The target is a GCN5-related N-acetyltransferase from Paludibacter, possibly a single domain of the full protein. Its site combines an exposed helical face with a neighbouring stretch of strands and loops bearing aromatic and acidic side chains. All structures and outcomes here are computed rather than measured, so the effects on binding may be mistaken.

Target sequence: MLSFHRINNVSDLLFSNLFNLYALAFPTAERRTWAGLEYELNYEKRFFAQAILRDEKFVGLLNYWTFDRFFYIEHFAVSPTMRDQHIGTEALKMFKEQTKLPVVFEVEMPVDTTAIRRIQFYERLGFSVISHNYAQPPYEGDDFLIPMQLMCNDKHFAETHFGLIKETLYDKVYHYKEDRPLTPKEELESS

Starting design, a 65-residue minibinder: MSDDEDDEEDELNLELIRSLPEEQKAEALEFLGRDDVEDVTLADARRYVRELRSQPIPKGSSFDD

The predicted pose of the binder on its target:
């Protein structure tokens, strides 16, 4: 039986499990450091880190933000020792049932078969790629944007309100002030 | 990525695997076919991370073999 366990601080017994999966699942440019995640847990009221449990055993993580008009999944990963792909599907279904607002997340550009399959998995779950150009702002310590796509389970909302979504993520999640919009060339060169 | 950046990430991932909590460490060793965390190689770390990042996660690595 799947459940979510909210982690409120780094002294939680499951924090080491969550952070170790997190650090292995995401390249350093696409995640926070230990100290960065500790800061988010201590000071960001809109941020939630969650362990995913199956029968009381740690099997994954789902870290998200709650905003006025949408939820944002910042990081979501399932342990590779769990060969049952249903965990990822069940966790997302549980999360969507608990929320009444659109769910938004970033995905890597579909430049290889793994990235394409990942997008297709989310499409089967009711998410759509949003047509606007997007780039992940740098986490603290980096200075380049990473080209990515947004996905959302409410395509009309995300297409209509892309500016609101981008501004919210840039401001509240990344604390990034955009000097000017990137051109397509500049987005390709920022990595 | 450059070869130097790949090696640095592989070393980081190896260190992370070696410092996993006991239950996760035991599961990783079983997946890798190793008896001791000290026997885990850079190639093992790369394989474990590739398996992990092949799961349905929104972000991941652009490091396909």
């Amino acid at each position: 039986m799947l459940s979510f366990h909210r982690i409120n601080n780094v002294s939680d017994l499951l924090f080491s499990n969550l952070f170790n999966l997190y650090a292995l699942a995401f390249p350093t440019a696409e995640r926070r450091t230990w100290a960065g995640l500790e800061y988010e847990l201590n000071y960001e009221k809109r941020f939630f880190a969650q362990a995913i449990l199956r029968d009381e055993k740690f099997v994954g993580l789902l870290n998200y933000w709650t905003f006025d008009r949408f939820f944002y999944i910042e990081h979501f990963a399932v342990s590779p020792t769990m060969r049952d792909q249903h965990i990822g599907t069940e966790a997302l279904k549980m999360f969507k049932e608990q929320t009444k607002l659109p769910v938004v997340f970033e995905v890597e550009m579909p430049v290889d078969t793994t990235a394409i399959r990942r997008i297709q998995f989310y499409e089967r779950l009711g998410f759509s790629v949003i047509s606007h150009n997007y780039a992940q702002p740098p986490y603290e310590g980096d200075d380049f944007l990473i080209p990515m796509q947004l996905m959302c389970n409410d395509k009309h909302f995300a297409e209509t309100h892309f500016g609101l979504i981008k501004e919210t993520l840039y401001d509240k999640v990344y604390h990034y002030k955009e000097d000017r919009p990137l051109t397509p060339k500049e987005e390709l060169e920022s990595s | 990525m450059s070869d130097d950046e790949d090696d640095e990430e592989d070393e980081l991932n190896l260190e992370l695997i070696r410092s996993l909590p006991e239950e996760q460490k035991a599961e990783a060793l079983e997946f890798l076919g190793r008896d001791d965390v000290e026997d885990v190689t850079l190639a093992d770390a790369r394989r474990y991370v590739r398996e992990l990042r092949s799961q349905p996660i929104p972000k991941g690595s652009s490091f396909d073999d």

The binder's three helices lie against the target around N17, L24 and P80, while its C-terminal loop reaches toward the target's F76, E106 and Y122. Each round alters the running best, initially the starting design, and is compared with it.

## Round 1: S61F

S61F, in the C-terminal loop, ranks worse and is dropped. Serine only grazes the target's P27 and E108, and phenylalanine finds no lasting partner. Binder I57 loses its backbone hydrogen bond to target R118, and binder K59 loses target Q136 and M148, suggesting that the bulky ring displaces the loop.

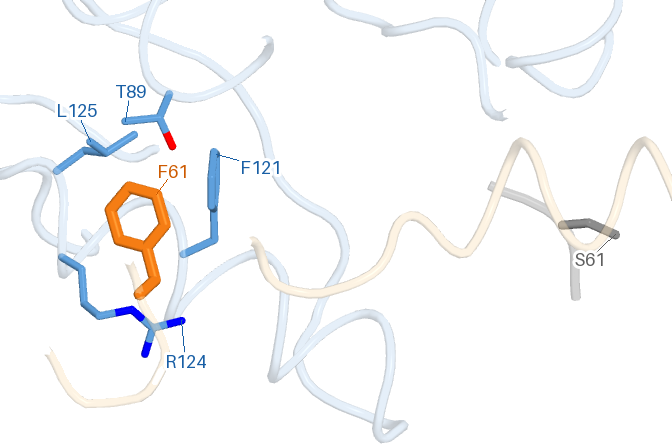
S61F with the old binder laid onto the new pose, showing the old side chain in gray, the new in orange, and target T89, F121, R124 and L125 in blue. Each close-up shows one of several predicted models, with close polar atoms joined by dashes; a bond that most other predictions lack is treated as absent in the text.

## Round 2: L16F and E27T

Together, L16F in helix 1 and E27T in helix 2 rank far worse, and neither is kept. Leucine packs on the target's A23 and L24, while glutamate forms a salt bridge with its K57 and a hydrogen bond with its T81. Threonine is short and uncharged, but the variant cannot be placed reliably, so the cause stays open.

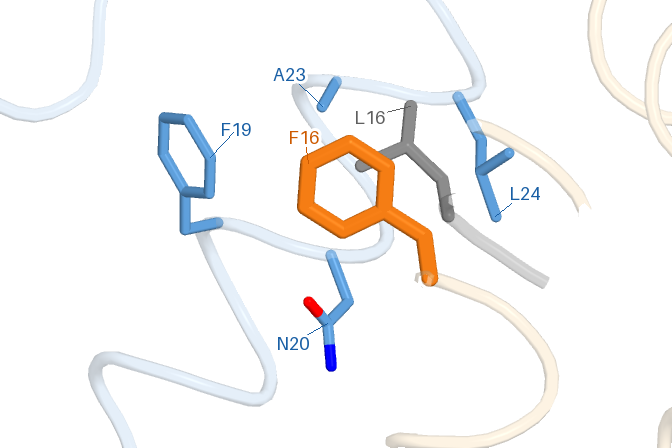
L16F beside target F19, N20, A23 and L24.

## Round 3: I57P

The loop change I57P is predicted to bind worse and is discarded. Isoleucine packs on target F76 and A77 and makes a backbone hydrogen bond to R118, whereas proline merely brushes R118 and Y122. Binder K59 and G60 also lose hydrogen bonds, so the rigid ring probably distorts this stretch.

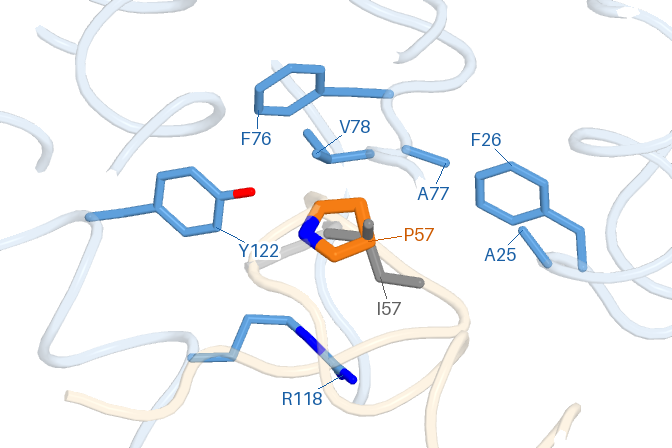
I57P among target A25, F26, F76, A77, R118 and Y122.

## Round 4: L12K

With L12K in helix 1, the ranking holds level and leucine stays. Both side chains make only glancing contact near target T28, as expected of a peripheral position. Binder K59 gains a hydrogen bond to target Y139, without evident benefit.

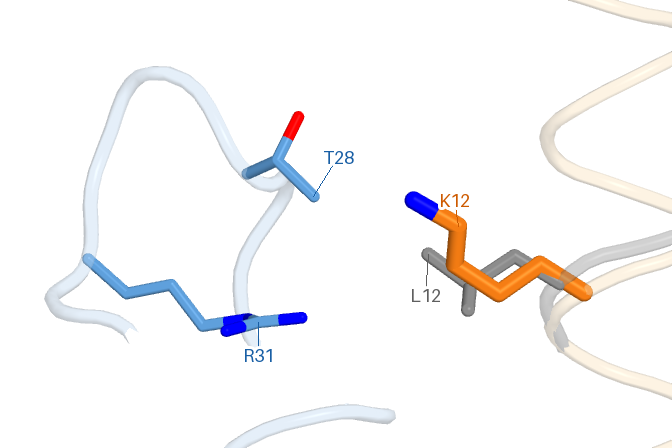
L12K near target T28 and R31.

## Round 5: L16I

L16I ranks about the same and is not adopted. This helix 1 residue trades target A23 for N20 while still covering L24, which either aliphatic side chain seems able to do. Binder P21 and K59 lose some packing at no clear cost.

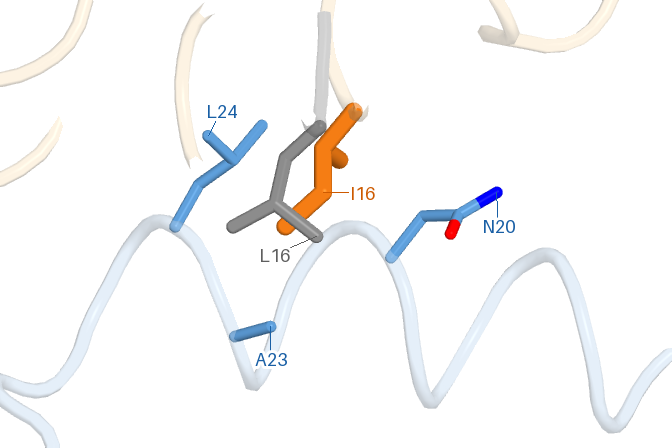
L16I against target N20, A23 and L24.

## Round 6: D64G

Near the C-terminus, D64G makes little difference, so aspartate remains. Glycine removes a negative charge close to target D112 but makes no stable contact itself. Binder E27 also loses its salt bridge to target K57, possibly offsetting any relief.

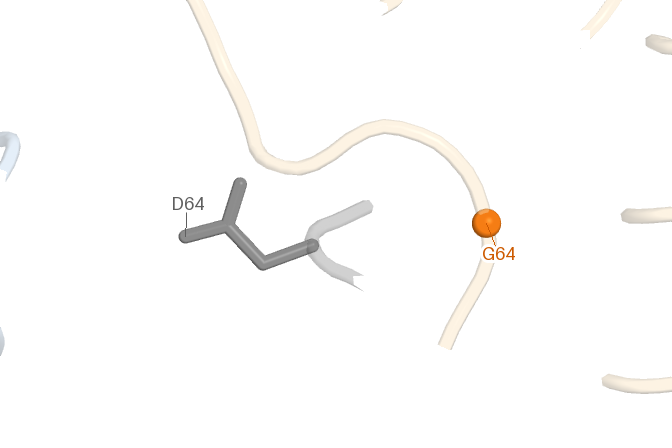
D64G with the old binder laid onto the new pose and no target residue near enough to draw.

## Round 7: P58I

P58I ranks better and becomes the running best. Proline already packs on the target's F76, F105 and Y122. Isoleucine keeps these, reaches I73 and forms a backbone-to-backbone hydrogen bond with F76. Unlike proline, it has an amide hydrogen to donate, so it plausibly improves both backbone pairing and hydrophobic fit. Nearby, the backbone bond to target Y122 passes from binder P56 to I57, and binder K59 gains a hydrogen bond to target Y139.

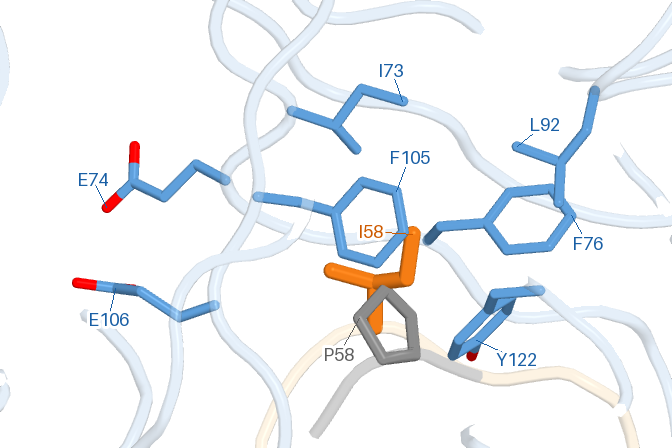
P58I among target I73, F76, F105 and Y122.

## Round 8: I57Q

Predicted binding is better with I57Q, which is carried forward. Glutamine retains isoleucine's packing on target F26 and A77 and its backbone bond to Y122, gives up packing on R118, and adds a hydrogen bond to the backbone of A25. That polar link may outweigh the losses, which include binder E23's salt bridge to target K57.

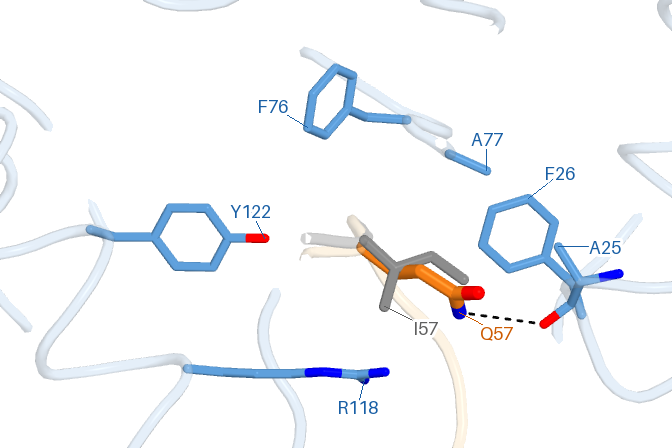
I57Q among target A25, F26, A77, R118 and Y122.

## Round 9: P56K and D64T

The loop pair P56K and D64T ranks far worse and is set aside. Lysine packs on target F121 as proline does, threonine loses the hydrogen bond that aspartate now makes to target T114, and binder K59 shifts its packing from target E106 to E30. These modest differences hardly explain so large a fall. Losing proline's stiffness could matter, but neither change is tested alone.

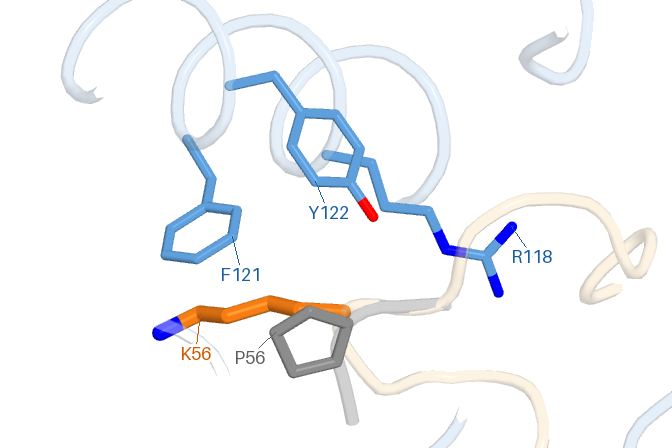
P56K beside target R118, F121 and Y122.

## Round 10: D65N

D65N leaves the ranking essentially unchanged and is not retained. The terminal aspartate has no regular partner, and asparagine only skims target T113, so the charge here appears unimportant.

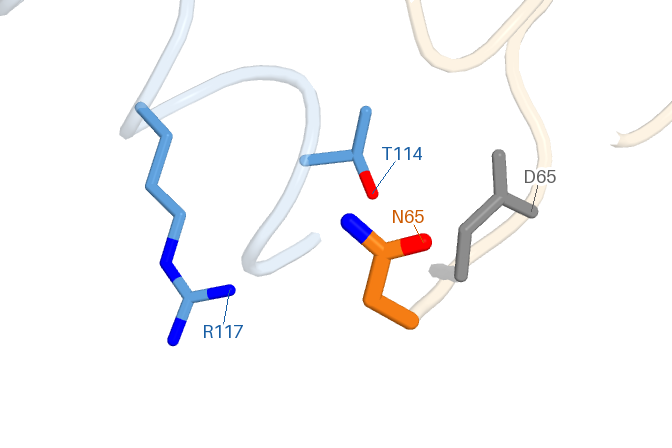
D65N near target T114 and R117.

## Round 11: S62T and D64E

Combining S62T and D64E in the loop gives a comparable ranking, and the running best stands. Threonine keeps serine's backbone bond to target E108 but loses the side-chain bond and the packing on T114. Glutamate gives up its predecessor's bond to T114 and approaches the like-charged D112. Binder E9 gains a hydrogen bond to target T28, so either this compensates or the tail contacts matter little.

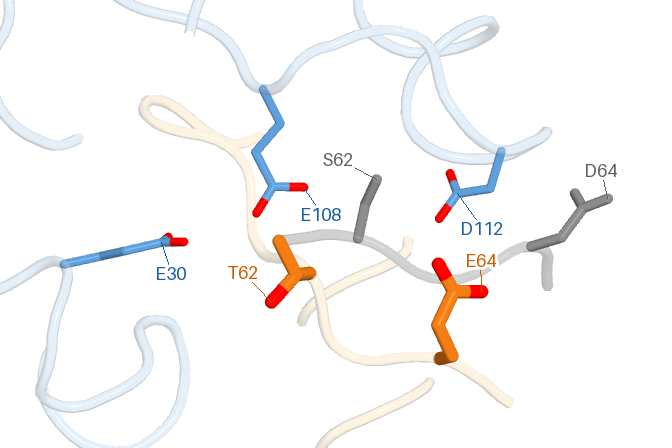
S62T and D64E near target E30, E108 and D112, with the old binder laid onto the new pose.

## Round 12: D65R

D65R ranks neither better nor worse and is left out. Neither residue holds on to the target, consistent with a free chain end that tolerates even charge reversal.

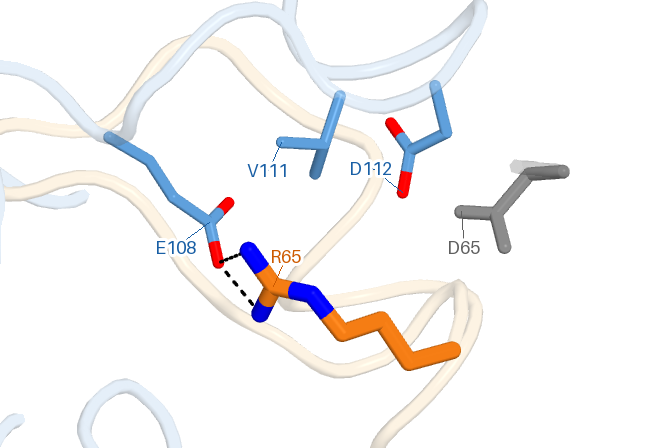
D65R near target E108, V111 and D112, with the old binder laid onto the new pose.

## Round 13: S61P

The ranking stays much the same with S61P, so serine is kept. Both residues pack on target P27, but proline exchanges serine's hydrogen bonds to E30 for a backbone bond to R118. The binder's helices also pick up contacts. Given round 1, this loop position may accommodate compact residues more readily than a large aromatic.

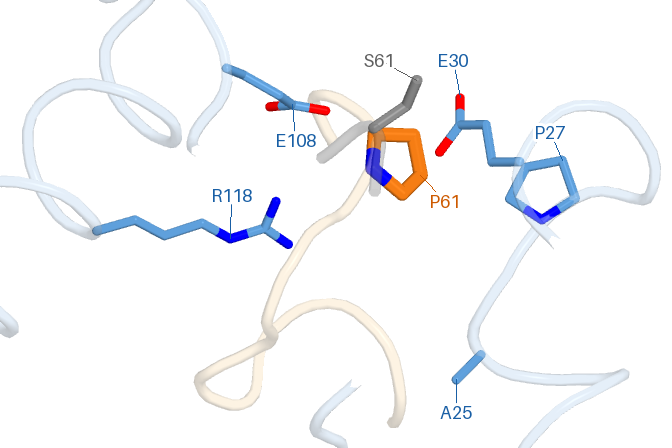
S61P among target P27, E30, E108 and R118.

## Round 14: N13L and I58L

N13L in helix 1 and I58L in the loop rank far worse together, and both are dropped. Asparagine rests on target L24, and isoleucine fills the hydrophobic pocket by target F76. The variant has no dependable pose. Leucine's different branching might fit that pocket poorly, but N13L could equally be responsible.

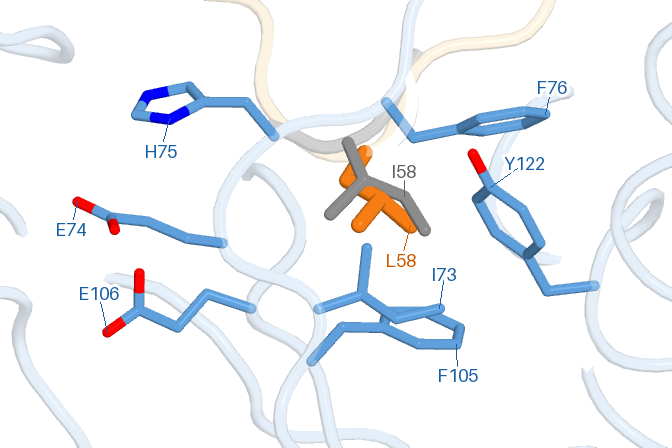
I58L among target I73, F76, F105 and Y122.

## Round 15: N13S and E23Q

N13S in helix 1 with E23Q in helix 2 ranks better, giving a new running best. Serine has less contact with target L24 than asparagine does. Glutamine still packs on target K57 and adds a hydrogen bond to the backbone of target F58, plausibly because its amide can donate where a carboxylate cannot. Binder E9 and E51 gain contacts with target T28 and P80, respectively. Neither change can be credited alone.

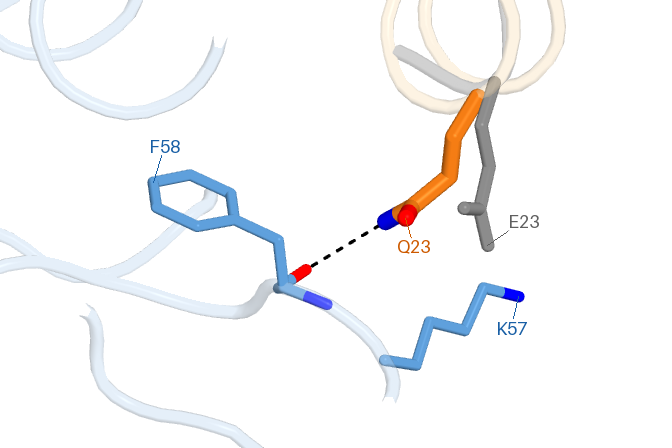
E23Q beside target K57 and F58.

## Round 16: L16F and P21T

Pairing L16F in helix 1 with P21T in the following loop ranks worse, and neither is taken up. Phenylalanine keeps target L24 but swaps A23 for N20, while threonine loses proline's packing on N20 and hydrogen-bonds to N17. Binder I17 comes off target L24, and binder Q24 trades a bond to target N17 for one to N20. Both variants containing L16F fare poorly, hinting that the ring is too large, although it is never isolated.

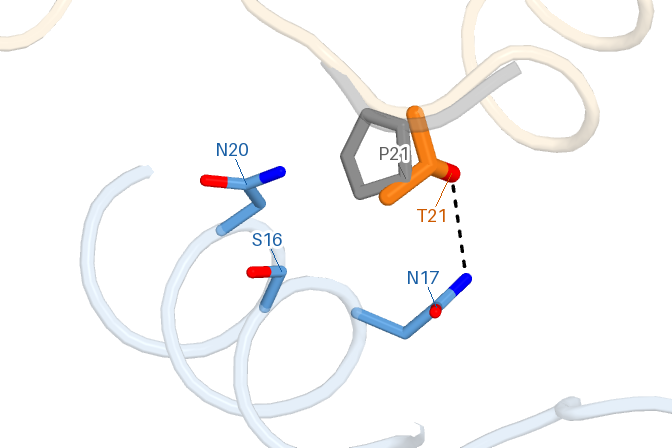
P21T beside target S16, N17 and N20.

## What the target wants

The overall best carries P58I, I57Q, N13S and E23Q. It ranks far better than the starting design and has a confidently predicted interface.

Final design: MSDDEDDEEDELSLELIRSLPEQQKAEALEFLGRDDVEDVTLADARRYVRELRSQPQIKGSSFDD

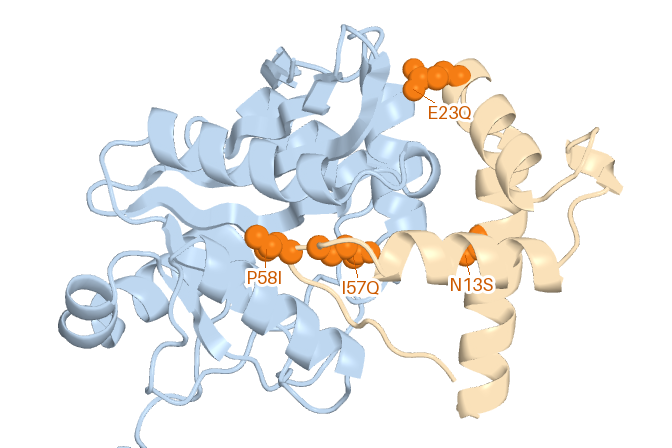
The final complex, with the target pale blue, the binder pale orange and side chains that differ from the start as orange spheres.

The predictions favor a closely fitted binder loop at positions 57 to 59. Isoleucine at 58 packs among the target's I73, F76, F105 and Y122 and pairs with the F76 backbone. Glutamine at 57 combines packing with a bond to the target's A25 backbone. Binder K59, never varied, forms a salt bridge with target E106 and hydrogen bonds to Q136, Y139 and Y174.

Across the helical face, the models place aliphatic binder residues at 16, 17 and 52 over target L24, and polar Q23, Q24 and E27 against target F58, N17 and K57, respectively. Binder R53 bonds to the target backbone at L24 and A25. Binder positions 12 and 65 look tolerant, and the changes tried at 64 bring no gain.

The predictions argue against proline at binder positions 57 and 58 and phenylalanine at 61. L16F, P21T, E27T, P56K, D64T, N13L and I58L also call for caution, though they rank worse only as members of pairs.